Interviewer: The target is a DUF669 domain-containing protein: MTEERAFSWDDEFTEVEDSFQIVPPGDYDFTIVDFERAHFDGSDKMPPCPMAKLTYEVQTPDGTKGRIRQNLFLHSKSEWQLTNFACAVGMMQRGDGHFRIAWNQLIGATGRMQVSVRKYNGKDYNDVKRFYDKTAAPKLHSRRVSRRSVLLTHRGRSK

The starting design is an 80-residue minibinder: DEADRKRYKQLYLKYKNEYLKKTGKKLKPKDKEMFQQIYEAFAINYQKRKDANLDLSEKTMKKLFEQLLFYYQVKQDNPQ

A model of the two together, with the target as the first chain:
């Protein structure tokens, strides 16, 4: 439950903003290091809904660790993103028809994503531009290496 | 490939134009960036669906466009 309140001296404080350094744009292997069940209060475009607050950790090229936050709306309007997320962390293989997310198993889950930078109110933020599907067990035809000759990834193509 | 790019571009432009006509035609500078992001996501998700041999009908692709529009409109007003 999100509630505006003052803190007391005995409160345990949580890290609110854990990445002030911008991770350079690019592709990264990530690990989920935090997950919080939250609530989206709504907007003029969308009614209130549950929201997953995720924190990803990546290794930056200079050897430091970066953290990237993302909110996932648990709503039918965000089904495309939930599907891509589930495929990225291995909780779904695209084409299965339906899936569930094992929320209690998210911390420690890994995947691969493209990170970008966007401006909001004059400040730079990292964003998740896209997820990559977790690689299925490899088949020896290297079709995924070349998008033209190999991107025929369906079983029907690999006869 | 070229046919895929032509098709998702045509669908994207059709749905974008339908939206702009319905809501008026005053695009802010930030809306231009938002629509570029929607186009890129539309293309990516089209290709993911095609690679998985999933439905690419106009009904399905219009639903995807609307979901992407919703997402990026919310992102436009939020830092996260």
């Amino acid at each position: 439950m999100t509630e505006e309140r003052a803190f007391s001296w005995d409160d345990e404080f949580t890290e609110v903003e854990d990445s002030f350094q911008i991770v350079p744009p690019g592709d990264y292997d990530f690990t989920i290091v935090d997950f919080e069940r939250a609530h989206f209060d709504g907007s003029d475009k969308m009614p209130p809904c549950p929201m997953a607050k995720l924190t990803y950790e990546v290794q930056t090229p200079d050897g430091t660790k970066g953290r990237i936050r993302q909110n996932l709306f648990l709503h039918s309007k965000s089904e495309w993103q939930l599907t891509n997320f589930a495929c990225a962390v291995g909780m779904m293989q695209r084409g299965d028809g339906h899936f569930r997310i094992a929320w209690n198993q998210l911390i420690g889950a890994t995947g691969r994503m493209q990170v970008s930078v966007r401006k909001y109110n004059g400040k730079d933020y990292n964003d998740v531009k896209r997820f990559y599907d977790k690689t299925a067990a490899p088949k020896l035809h290297s079709r995924r290496v070349s998008r033209r000759s190999v991107l025929l990834t369906h079983r029907g193509r690999s006869k | 490939d070229e046919a895929d790019r032509k098709r998702y571009k045509q669908l994207y432009l059709k749905y974008k134009n339908e939206y702009l006509k319905k809501t008026g035609k005053k695009l802010k500078p930030k809306d231009k960036e938002m629509f570029q992001q929607i186009y890129e996501a539309f293309a990516i998700n089209y290709q993911k669906r095609k690679d998985a041999n999933l439905d690419l009908s106009e009904k399905t692709m219009k639903k995807l466009f609307e979901q992407l529009l919703f997402y990026y409109q919310v992102k436009q007003d939020n830092p996260q």

Where do they meet?

Designer: Binder helix 2 faces target N84, R94, K129 and R130. Helix 3 lies against target K77 and W80, and the tail loop reaches target strand residues R118, Y120 and Y125. All structures and outcomes here come from computation, not measurement. Each variant is built on and compared with the reference, the best design so far.

Interviewer: Q76, in binder helix 3, only grazes target Y120. What does Q76->F do?

Designer: The modelled interaction gets weaker. The ring hardly reaches target R118, the binder shifts, and binder K75 and D77 lose their backbone hydrogen bonds to target R118 and Y120. Those losses may be the cause.

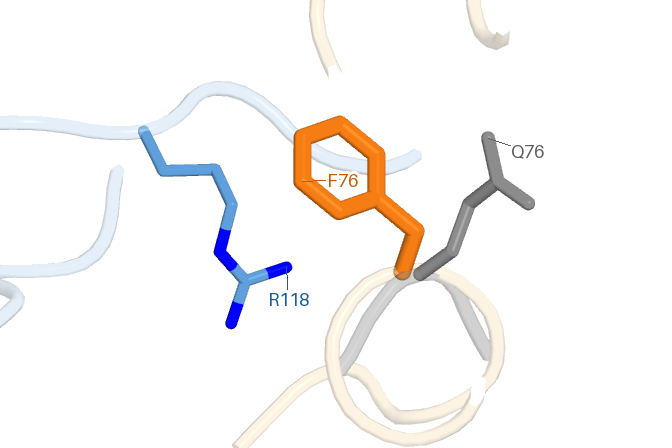
Q76->F near target R118, with the old side chain gray, the new one orange and target residues blue. Dashes in these pictures mark polar contacts in a single prediction; the text goes by what most predictions agree on, which may be fewer bonds.

Interviewer: The binder's terminal Q80 rests on target R69. What about Q80->N?

Designer: It is predicted to be neutral, so it is not kept. The shorter amide just brushes target R69, N71 and R118, suggesting that the original packing contributes little.

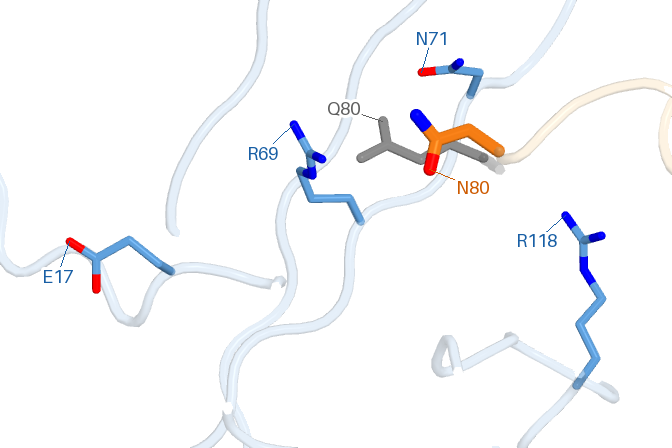
Q80->N with target E17, R69, N71 and R118.

Interviewer: And P79->S? This tail proline lies against target Y120 and Y125, and its backbone hydrogen-bonds to target R118.

Designer: The modelled interaction gets much weaker. Serine touches and hydrogen-bonds to target Y120 but gives up the other two partners, and binder K75 and D77 again lose their backbone bonds. Proline's rigid ring probably holds the tail in shape.

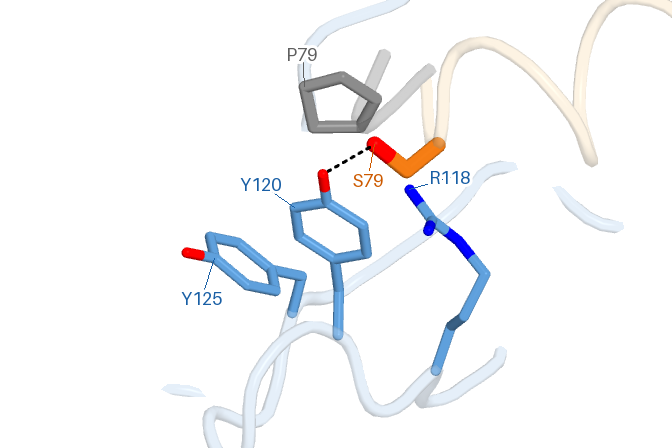
P79->S with target R118, Y120 and Y125.

Interviewer: K63 in helix 3 makes only faint contact with target E79. How does K63->L fare?

Designer: The modelled interaction is essentially unchanged. Leucine finds no lasting partner, and the lysine apparently offers little to lose in this pose.

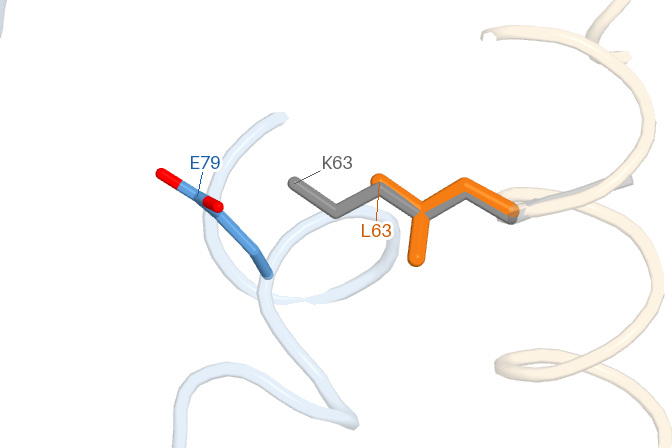
K63->L near target E79.

Interviewer: Suppose L64->I, Q76->V and Q80->G come together. L64 in helix 3 sits on target W80, while the glutamines graze target Y120 and rest on target R69, respectively.

Designer: The set is predicted to be strongly deleterious, and the binder cannot be reliably placed. Two beta-branched residues might strain helix 3, but no replacement can be blamed individually.

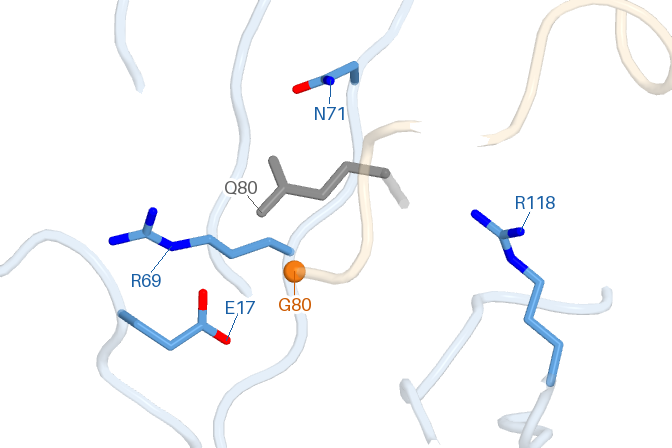
Q80->G, overlaid on the reference pose, with target E17, R69, N71 and R118.

Interviewer: What of Q67->L, L68->Y and P79->M? In helix 3, Q67 hydrogen-bonds to the target S76 backbone and touches target K77 and W80. L68 also meets that tryptophan, and P79 has its tail contacts.

Designer: The modelled interaction becomes far weaker. Leucine still touches target K77, tyrosine meets target W80, and methionine contacts target R118 and Y120. However, the binder moves, L64 leaves the tryptophan, and K75 loses its backbone bond. Gains elsewhere, including a salt bridge from binder D77 to target K45, apparently cannot compensate.

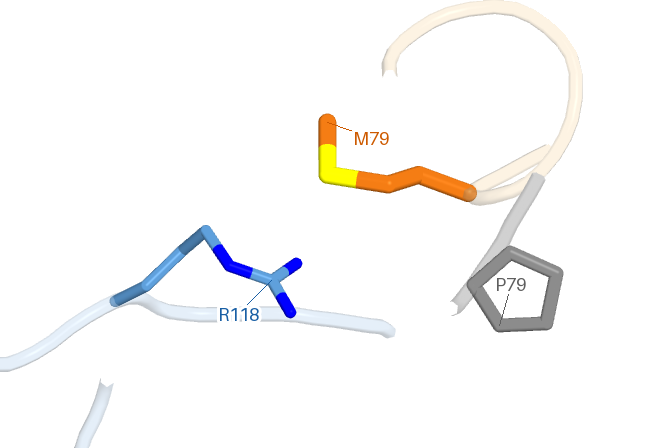
P79->M near target R118, with the old binder overlaid on the new pose.

Interviewer: E40 in helix 2 forms a salt bridge with target K129, and F70 in helix 3 leans on target K77. What if E40->D and F70->Q join Q80->N?

Designer: Together they are predicted to be neutral. Aspartate preserves the bridge and glutamine still meets target K77, which may explain the tolerance.

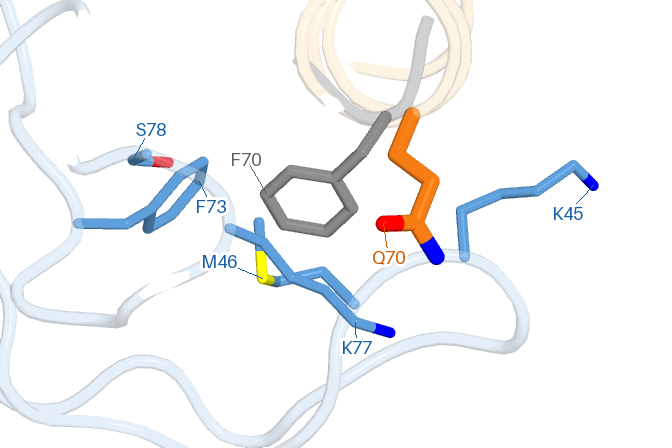
F70->Q with target K45, M46, F73, K77 and S78.

Interviewer: Consider D51->E, L64->Q and D77->R. D51 in helix 2 has no stable partner, L64 covers target W80, and the backbone of D77, ending helix 3, bonds to target Y120.

Designer: This variant is predicted to be highly deleterious, with no dependable pose to inspect. A polar group against tryptophan or the charge reversal could be responsible.

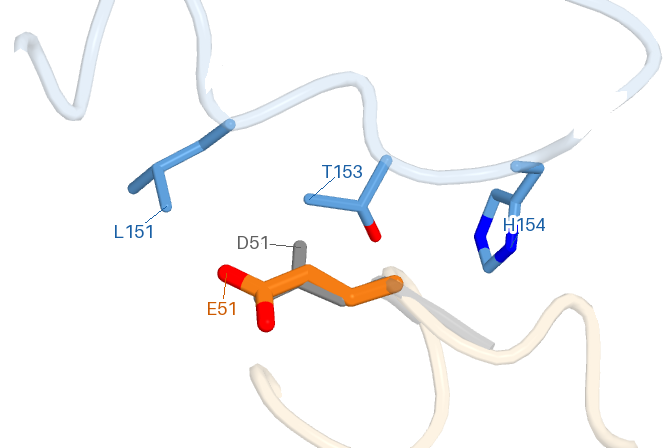
D51->E, overlaid on the reference pose, with target L151, T153 and H154.

Interviewer: How about N53->Q, K75->R and D77->K? Loop residue N53 makes no lasting contact. K75 in helix 3 pairs with target D127, and both it and D77 make backbone bonds to the target.

Designer: The modelled interaction weakens. The binder shifts, and none of the new residues holds a contact. Extra positive charge may suit this basic surface poorly, though the replacements are not separated.

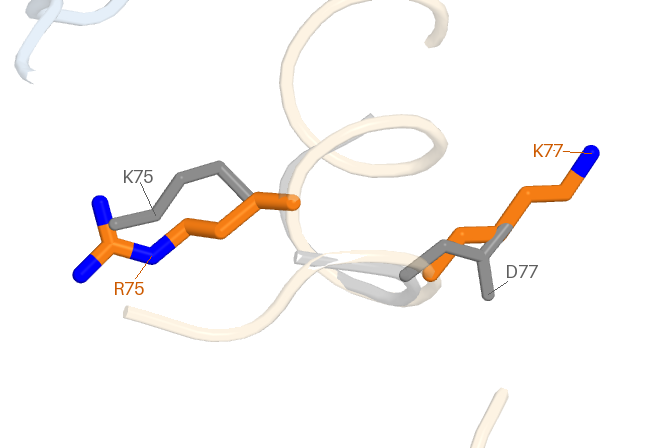
K75->R and D77->K, with the old binder overlaid on the new pose and no target residue close enough to draw.

Interviewer: What does Q67->D do alone, given the glutamine's contacts with target S76, K77 and W80?

Designer: The modelled interaction gets stronger, and this variant replaces the starting design as the reference. Aspartate retains only the contact with target K77, whose positive charge plausibly suits it, although no salt bridge appears there. Binder D77 gains one with target K45, but that bridge also occurs in deleterious variants, so it is not a sufficient explanation.

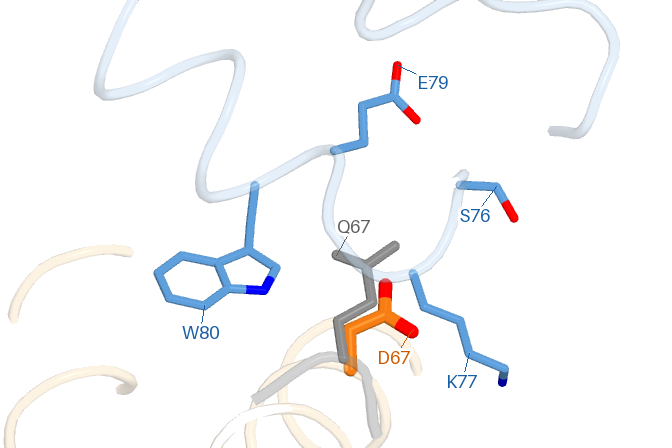
Q67->D with target S76, K77, E79 and W80.

Interviewer: On that background, take I44->Y, K50->S and Q80->N. In helix 2, I44 lies against target R130 and K50 has no regular partner. Q80 now only skims the target.

Designer: The combination is predicted to be beneficial, and all three carry forward. Tyrosine keeps the packing and adds a hydrogen bond to the target F131 backbone, while serine and asparagine make only glancing contacts. Binder K48 rearranges, and binder K63 bonds to the target S76 backbone. The tyrosine's bond may help, but no variant isolates it.

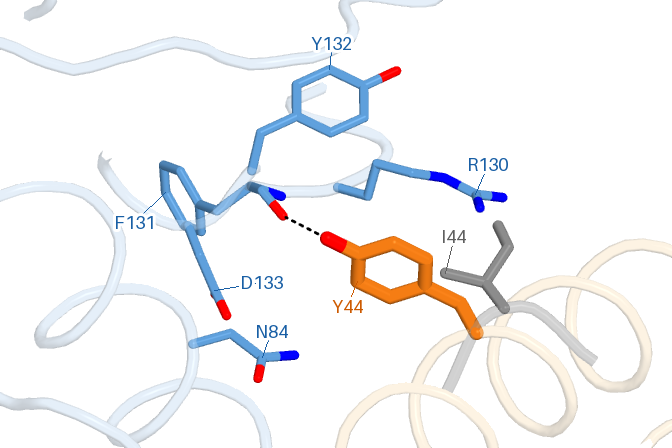
I44->Y with target N84, R130, F131, Y132 and D133.

Interviewer: What about K28->S, K75->L and Q76->M? Loop residue K28 lacks a stable contact, K75 engages target R118 and D127, and Q76 grazes target Y120.

Designer: The modelled interaction stays about level, and the reference stands. Leucine merely brushes target R118, and the other two hold no contact. Losing the salt bridge may be offset by removing a positive charge beside that arginine.

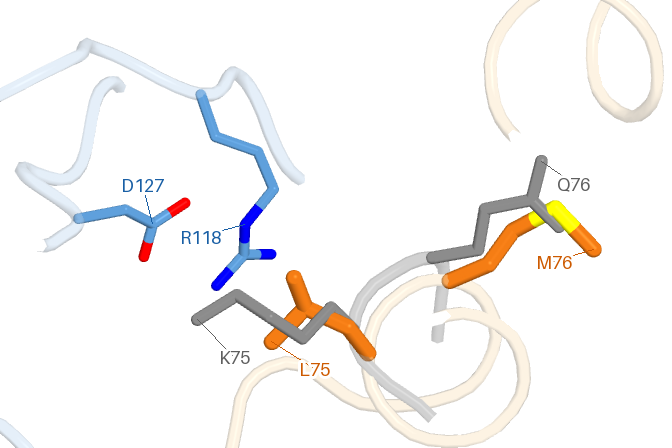
K75->L and Q76->M with target R118 and D127.

Interviewer: K48 in helix 2 now rests against target R94 and D133. What follows from K48->E?

Designer: The charge reversal is predicted to be deleterious. Glutamate forms a salt bridge with target R94 but sits near the negative target D133, and binder K63 loses its hydrogen bond. Those costs seem to outweigh the new pairing.

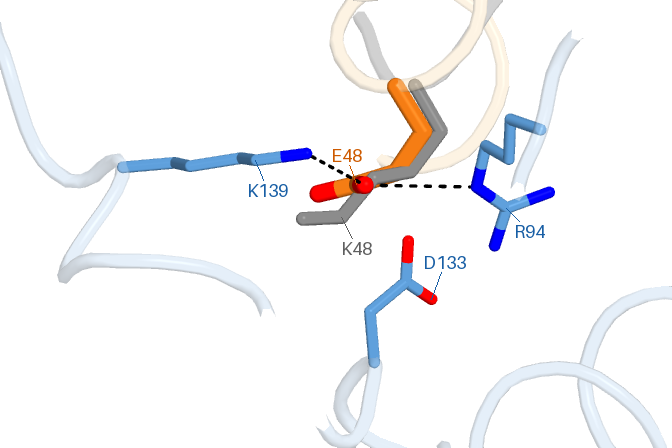
K48->E with target R94, D133 and K139.

Interviewer: And E40->L, Y44->E and D67->P? These positions supply the bridge to target K129, the contacts with target R130 and F131, and the packing against target K77.

Designer: The modelled interaction gets much weaker, and no trustworthy pose emerges. Leucine cannot form a salt bridge, glutamate lacks the ring, and proline may disrupt helix 3. Any of these could contribute.

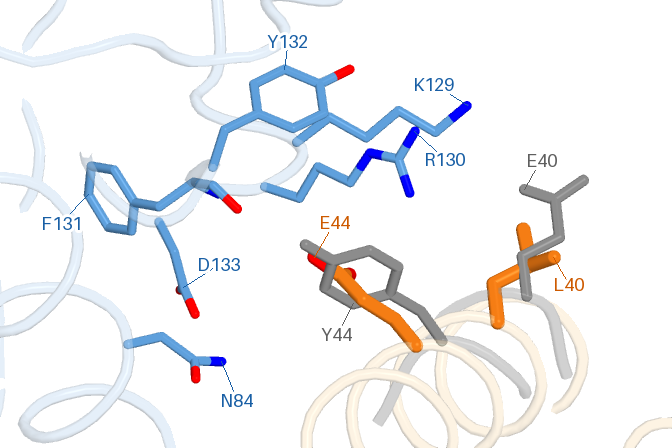
Y44->E and E40->L with target K129, R130, F131 and their neighbors.

Interviewer: A52 in helix 2 touches target R94. What happens with A52->W?

Designer: The replacement is predicted to be neutral and is not retained. Tryptophan spreads across target Q93, R94 and T135 through P138, while binder K63 loses its hydrogen bond. The contacts do not clearly explain why so much added packing brings no gain.

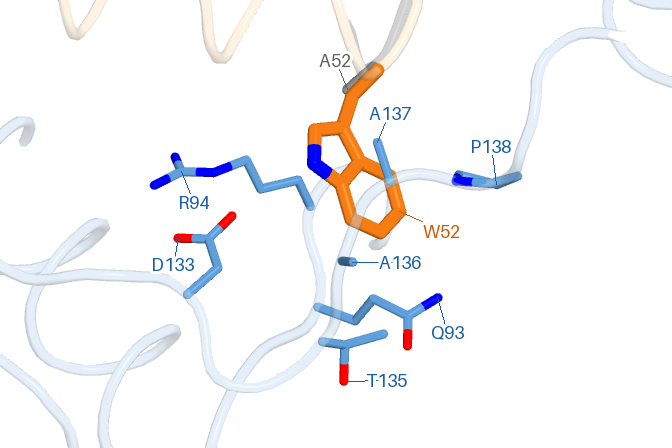
A52->W with target Q93, R94, D133 and T135 through P138, with the old binder overlaid on the new pose.

Interviewer: How do A52->D, Y71->T and K75->Y fare? A52 meets target R94, Y71 in helix 3 lies on target W80, and K75 engages target R118 and D127.

Designer: They are predicted to be strongly deleterious. Aspartate lands near the like-charged target D133. Threonine hydrogen-bonds to target K77, S78 and W80, and the new tyrosine turns to target N71, F73 and Q81. Binder L64 comes off the tryptophan, so the new bonds may come at the expense of better packing.

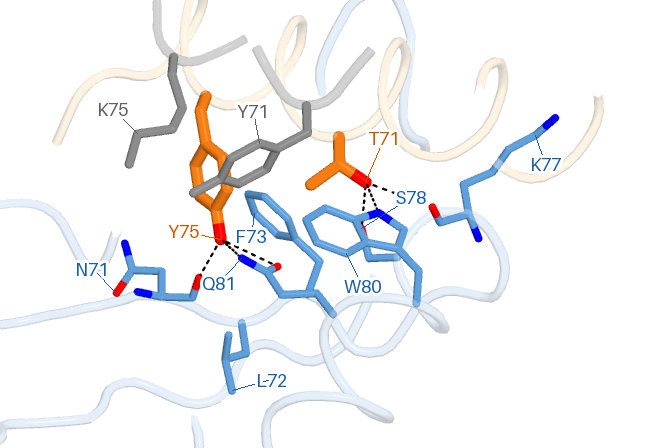
K75->Y and Y71->T with target N71, F73, K77, S78, W80 and Q81.

Interviewer: What if K48->Y replaces the lysine beside target R94 and D133?

Designer: The modelled interaction is weaker. Tyrosine lies against target N84 and R94 and hydrogen-bonds to target R130 and the F131 backbone. Meanwhile binder Y44 loses its bond to that backbone, and binder K63 loses its own to target S76. The two tyrosines may compete for one site.

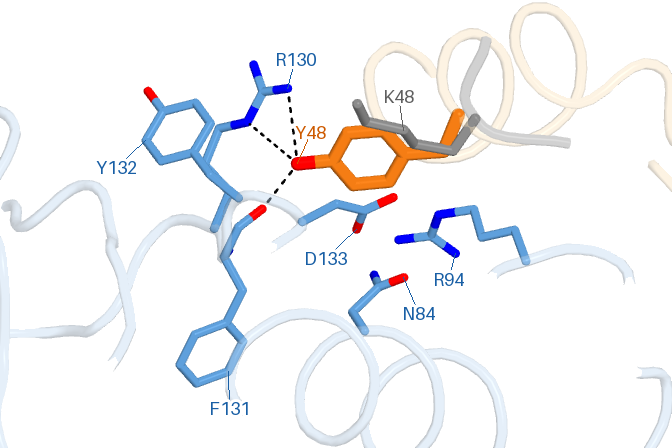
K48->Y with target N84, R94, R130, F131, Y132 and D133.

Interviewer: Which design comes out best overall?

Designer: The one carrying I44->Y, K50->S, Q67->D and Q80->N. Its modelled interaction is stronger than the starting design's, and its interface is predicted with confidence. Its sequence is: DEADRKRYKQLYLKYKNEYLKKTGKKLKPKDKEMFQQIYEAFAYNYQKRSDANLDLSEKTMKKLFEDLLFYYQVKQDNPN

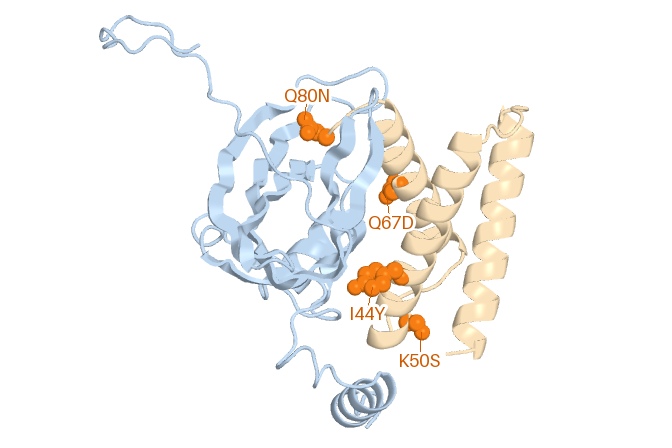
The final complex, with the target pale blue, the binder pale orange and side chains that differ from the start as orange spheres.

Interviewer: What does this target want from a binder?

Designer: On helix 2, the predictions favor an acid at position 40 for target K129, and lysine over glutamate or tyrosine at 48. Tyrosine at 44 fits against target R130 and F131, though its support comes from a combined variant.

On helix 3, they favor aspartate at 67 beside target K77, with L64, L68 and Y71 forming a hydrophobic patch over target W80. At the tail, they favor proline at 79 against target Y120 and Y125, along with the nearby backbone bonds to target R118 and Y120. Positions 52 and 80 appear more forgiving.

They argue against phenylalanine at 76 and, less certainly, against positive charge at 77, replacing L64, or proline within helix 3. New contacts seem to offer little when they displace existing ones.